# Shaping a nanobody against PI4KG6

The target is from Arabidopsis thaliana phosphatidylinositol 4-kinase gamma 6 (PI4KG6): GVEPIPVNGGLGGAYYFRDEKGQSVAIVKPTDEEPFAPNNPKGFVGKALGQPGLKPSVRVGETGFREVAAYLLDYDHFANVPPTALVKITHSVFNVNDGMDGNKSREKKKLVSSKIASFQKFVPHDFDASDHGTSSFPVASVHRIGILDIRILNTDRHGGNLLVKKLDDGGVGRFGQVELIPIDHGLCLPETLEDPYFEWIHWPQASIPFSEEELDYIQSLDPVKDCEMLRRELPMIREACLRVLVLCTVFLKEAAVFGLCLAEIGEMMTREFRAGEEEPSELEMLCIEAKRLTTEQDVLSP

The starting nanobody, the first working design, is: EVQLVESGGGLVQPGGSLTLSCAASGFTVSEDYLAWYRQAPGKKRELVAGIYDSGSTVYMDSVKGRFTISRDNAKNSVYLQMNSLRAEDTAVYYCAAGYSWDSLYEEGFDYWGQGTLVTVSS

The target site combines nonpolar residues, including Leu49, Ile116 and Met236, with charged ones, including Arg59, Lys115 and Arg238. Numbering is sequential along each chain. All structures and binding effects here are computed predictions, not measurements.

## Mutant 1

Does changing aspartate 53 to serine, serine 54 to glycine and glutamate 107 to leucine tighten or loosen the modelled complex?

Neither; it fares as poorly as the start. With or without these CDR2 and CDR3 changes, the nanobody has no reliable placement on the target.

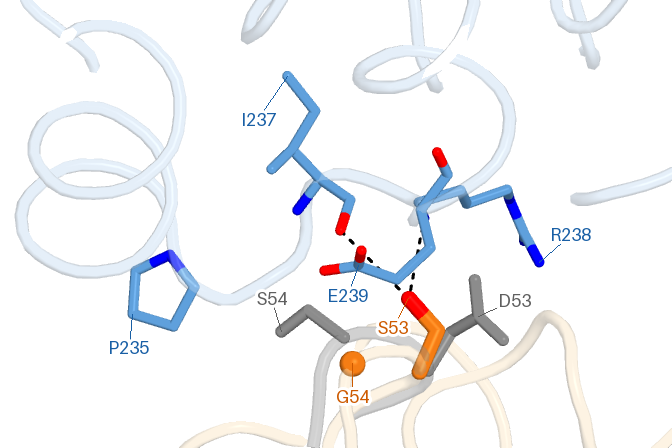
Aspartate 53 to serine and serine 54 to glycine near target Arg238 and Glu239, with old side chains gray, new ones orange and target residues blue. Dashes in these pictures mark polar contacts in a single prediction; the discussion ignores those that don't recur across predictions.

## Mutant 2

Is the interaction likely to be reinforced by changing glycine 50 to alanine, aspartate 53 to serine and serine 54 to glycine?

No, it likely stays just as poor. Reshaping CDR2 yields no dependable complex, so there are no contacts to interpret.

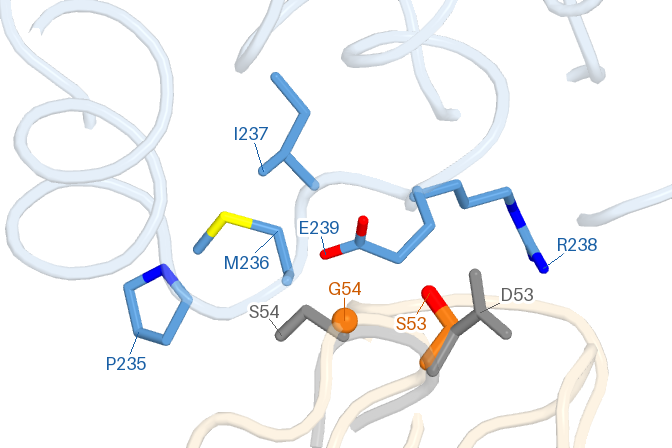
Aspartate 53 to serine and serine 54 to glycine beside target Pro235 through Glu239.

## Mutant 3

Does changing aspartate 53 to serine and serine 103 to glutamate weaken the interaction?

No, the predicted interaction is essentially unaffected. The nanobody's position remains uncertain, and the starting sequence is still the working design.

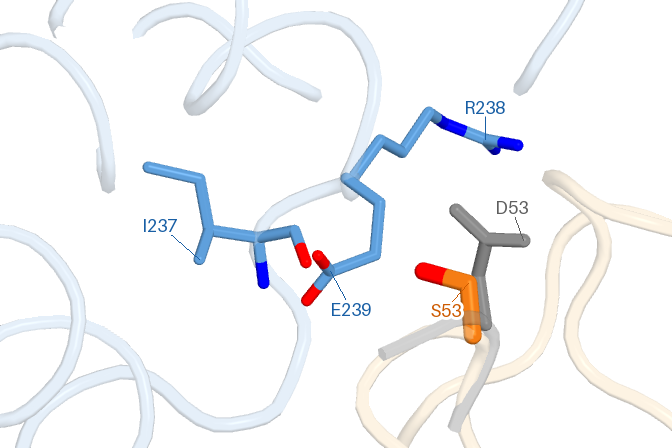
Aspartate 53 to serine near target Ile237, Arg238 and Glu239.

## Mutant 4

Is aspartate 102 to isoleucine a neutral change for binding?

No, it brings a large predicted benefit and is carried forward. The previously unplaced nanobody now docks, with Ile102 in CDR3 resting against target Thr31 and Ile116. This patch probably suits an uncharged side chain better than aspartate, whose charge is costly to bury.

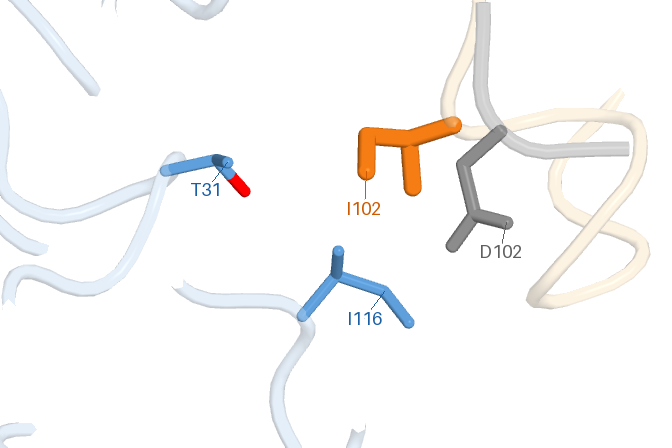
Aspartate 102 to isoleucine beside target Thr31 and Ile116.

## Mutant 5

Is binding diminished by changing serine 54 to glycine and isoleucine 102 to threonine?

No, predicted binding is about the same, and the working design stays. Gly54 loses serine's contact with target Arg231 and only grazes Glu239, while Thr102 keeps target Ile116 but loses Thr31. A new backbone hydrogen bond from binder Tyr105 to target Lys88 may offset the lost packing.

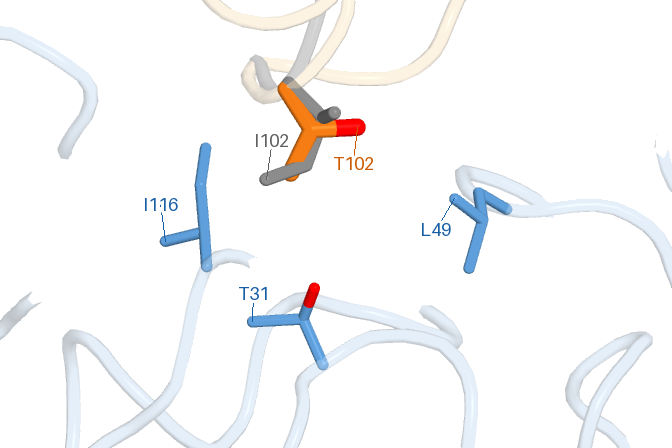
Isoleucine 102 to threonine near target Thr31, Leu49 and Ile116.

## Mutant 6

Is binding lower or higher after changing glutamate 31 to aspartate, aspartate 32 to asparagine and isoleucine 102 to threonine?

Neither; it is computed to be essentially the same, so these changes are set aside. In CDR1, Asp31 keeps the backbone hydrogen bond to target Arg238 but lacks the longer glutamate's salt bridge to Arg59. Thr102 again retains only target Ile116, and binder Tyr105 again bonds to target Lys88.

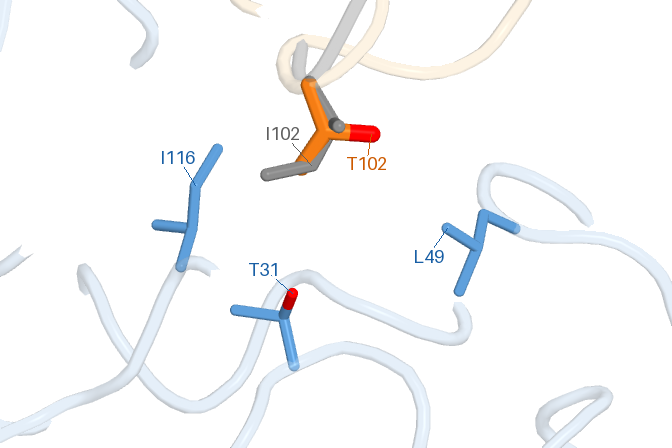
Isoleucine 102 to threonine with target Thr31, Leu49 and Ile116.

## Mutant 7

Does changing aspartate 53 to serine, serine 54 to glycine and isoleucine 102 to glutamate tighten or loosen the modelled complex?

It loosens it, and the mutant is dropped. Glu102 still meets target Ile116 and hydrogen-bonds to Thr31, but its charge may be unwelcome there. Ser53 also loses aspartate's bond to the backbone of target Glu239, and binder Glu31 loses its salt bridge, so the cause may be shared.

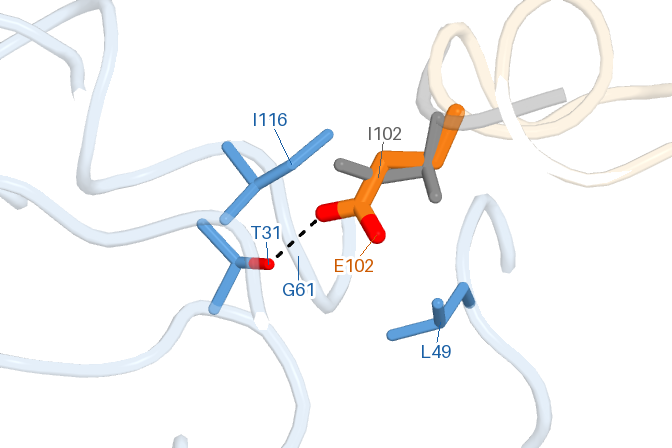
Isoleucine 102 to glutamate among target Thr31, Leu49, Gly61 and Ile116.

## Mutant 8

Is the interaction likely to be reinforced by changing aspartate 53 to serine, serine 54 to glycine and glutamate 106 to tyrosine?

Yes, it is predicted to be reinforced, and all three changes join the working design. Where Glu106 only brushed the target, Tyr106 lies against its Leu111, Lys115 and Ile116 and hydrogen-bonds to the backbone of Ser114, Lys115 and Ile116. CDR2 contacts thin out, while binder Asp32 gains salt bridges to target Arg59 and Arg238 as binder Glu31 loses its own. Tyrosine's broad ring plausibly drives the gain, though it is not tested alone.

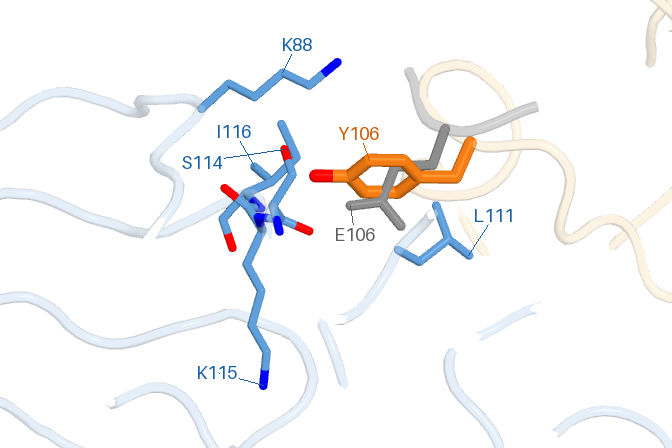
Glutamate 106 to tyrosine beside target Leu111, Ser114, Lys115 and Ile116.

## Mutant 9

Does changing glycine 50 to alanine, isoleucine 102 to threonine and tyrosine 106 to glutamate weaken the interaction?

Yes, the predicted interaction weakens, and the working design stands. Glu106 keeps only target Ile116 of tyrosine's partners, and Thr102 loses target Leu49. Position 50 makes no lasting contact either way, so reduced CDR3 packing is the likelier cause.

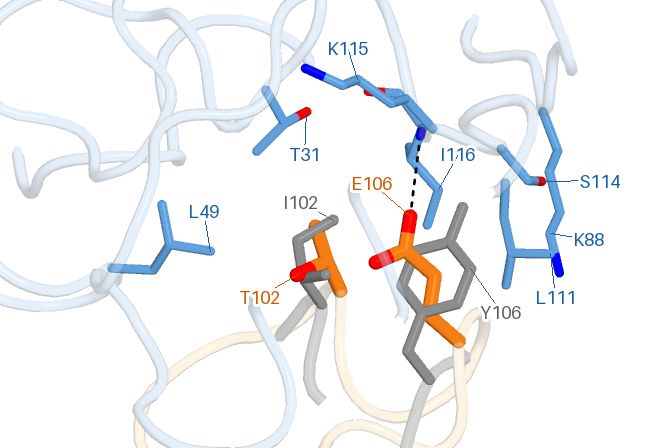
Tyrosine 106 to glutamate and isoleucine 102 to threonine near target Thr31, Leu111 and Ile116.

## Mutant 10

Is changing tyrosine 52 to phenylalanine, isoleucine 102 to aspartate and tyrosine 106 to glutamate neutral for binding?

No, it is predicted to be highly detrimental and is discarded. Tyr52 had rested on target Pro235 and Met236, but now the whole nanobody lacks a reliable placement. Replacing both CDR3 packing residues with acids probably matters most, although phenylalanine's share is unknown.

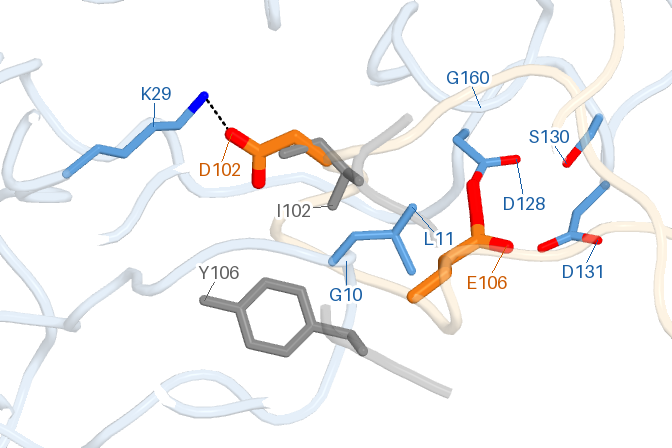
Tyrosine 106 to glutamate and isoleucine 102 to aspartate, with the old binder overlaid on the new placement near target Leu11, Lys29 and Asp131.

## Mutant 11

Is binding diminished by changing isoleucine 102 to methionine and tyrosine 106 to glutamate?

Yes, modelled binding is diminished, and neither change is kept. Met102 preserves isoleucine's contacts with target Thr31, Leu49 and Ile116, whereas Glu106 makes no lasting contact and binder Asp32 loses its salt bridges. This suggests that losing tyrosine is the main cost.

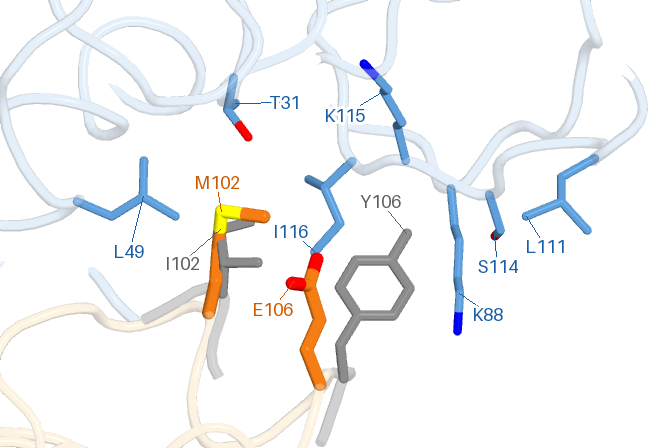
Tyrosine 106 to glutamate and isoleucine 102 to methionine near target Leu49, Leu111 and Ile116.

## Mutant 12

Is binding lower or higher after changing isoleucine 102 to threonine alone?

Predicted binding is probably lower, so isoleucine stays. The smaller, more polar threonine only skims target Thr31, Leu49 and Gly61, and may fill the space less well. Binder Tyr106 also loses its hydrogen bonds to target Ser114 and Lys115.

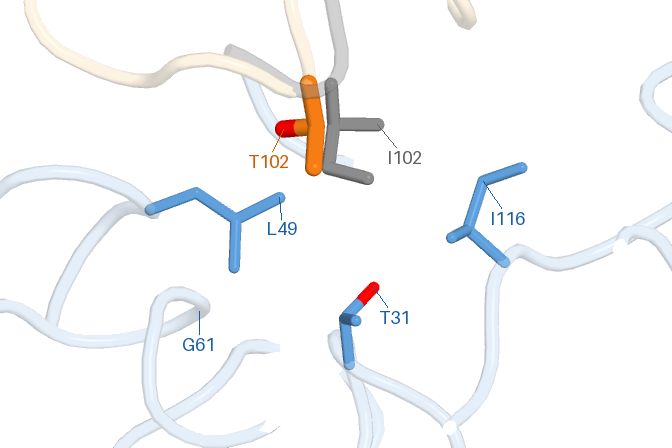
Isoleucine 102 to threonine among target Thr31, Leu49, Gly61 and Ile116.

## Mutant 13

Does changing glutamate 31 to aspartate, aspartate 32 to asparagine and isoleucine 102 to threonine tighten or loosen the modelled complex?

It tightens it slightly, and all three are carried forward. Asp31 keeps its backbone bond to target Arg238, Asn32 gives up aspartate's salt bridges, and Thr102 loses close packing. In possible compensation, binder Tyr33 regains target Met236, and binder Ser53 hydrogen-bonds to the backbone of target Met236 and Ile237. The same changes make little difference in mutant 6, so their value seems to depend on the surrounding sequence.

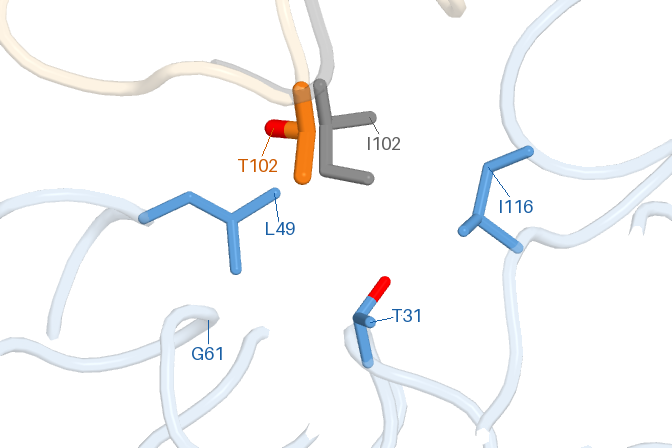
Isoleucine 102 to threonine beside target Thr31, Leu49, Gly61 and Ile116.

## Mutant 14

Is the interaction likely to be reinforced by changing glycine 54 to arginine and tryptophan 101 to histidine?

No, it is predicted to be severely undermined, and the mutant is dropped. Trp101 had nestled against target Thr31, Phe65, Ile116 and Met236 and bonded to the Gly61 backbone; now no dependable complex forms. Histidine may be too small, or arginine may crowd target Ile237 and Glu239, which glycine merely grazed.

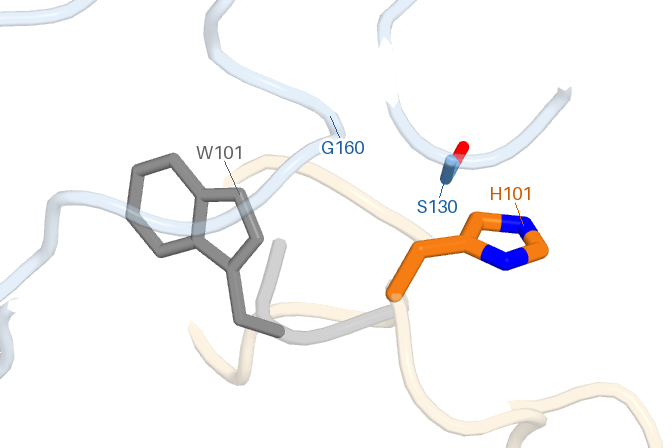
Tryptophan 101 to histidine, with the old binder overlaid on the new placement near target Ser130 and Gly160.

## Mutant 15

Does changing asparagine 32 to aspartate, methionine 60 to alanine and leucine 104 to phenylalanine weaken the interaction?

No, the computed interaction is essentially unaffected, and the working design stays. Asp32 restores salt bridges to target Arg59 and Arg238, but binder Ser53 loses its hydrogen bonds, perhaps an even trade. Positions 60 and 104 make no lasting target contact before or after.

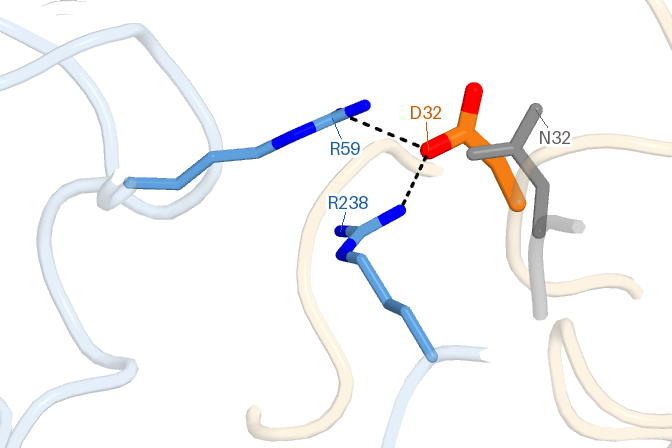
Asparagine 32 to aspartate beside target Arg59 and Arg238.

## What does this target want from a binder?

The best design is mutant 13, predicted to bind far better than the start, with moderate confidence in its interface: EVQLVESGGGLVQPGGSLTLSCAASGFTVSDNYLAWYRQAPGKKRELVAGIYSGGSTVYMDSVKGRFTISRDNAKNSVYLQMNSLRAEDTAVYYCAAGYSWTSLYYEGFDYWGQGTLVTVSS

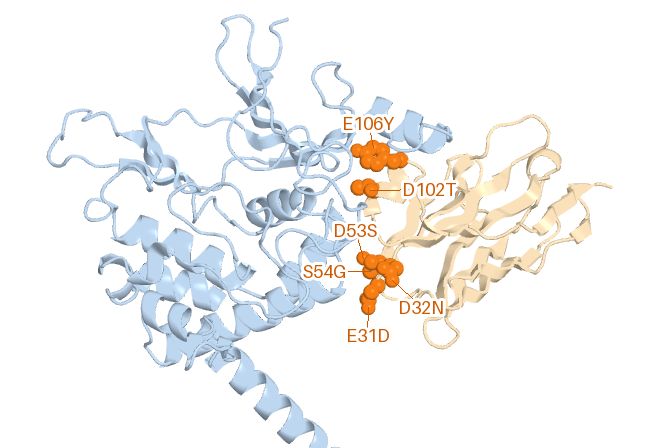
The final complex, with the target pale blue, the binder pale orange and side chains that differ from the start as orange spheres.

The predictions favor large aromatic side chains in CDR3 around target Ile116: binder Trp101 reaching target Phe65 and Met236, and binder Tyr106 along target Leu111 and Lys115. At binder position 102 they favor an uncharged residue, either isoleucine or, in some sequences, threonine.

Binder Asp31, Tyr33, Tyr52 and Ser53 hold the target's Pro235 to Arg238 loop through aromatic packing and hydrogen bonds involving the backbone. Binder Glu107 pairs with target Lys110, while CDR1 salt bridges appear optional.

The predictions argue against aspartate at 102 and, from combined changes only, against glutamate at 102 or 106 and pairing histidine at 101 with arginine at 54.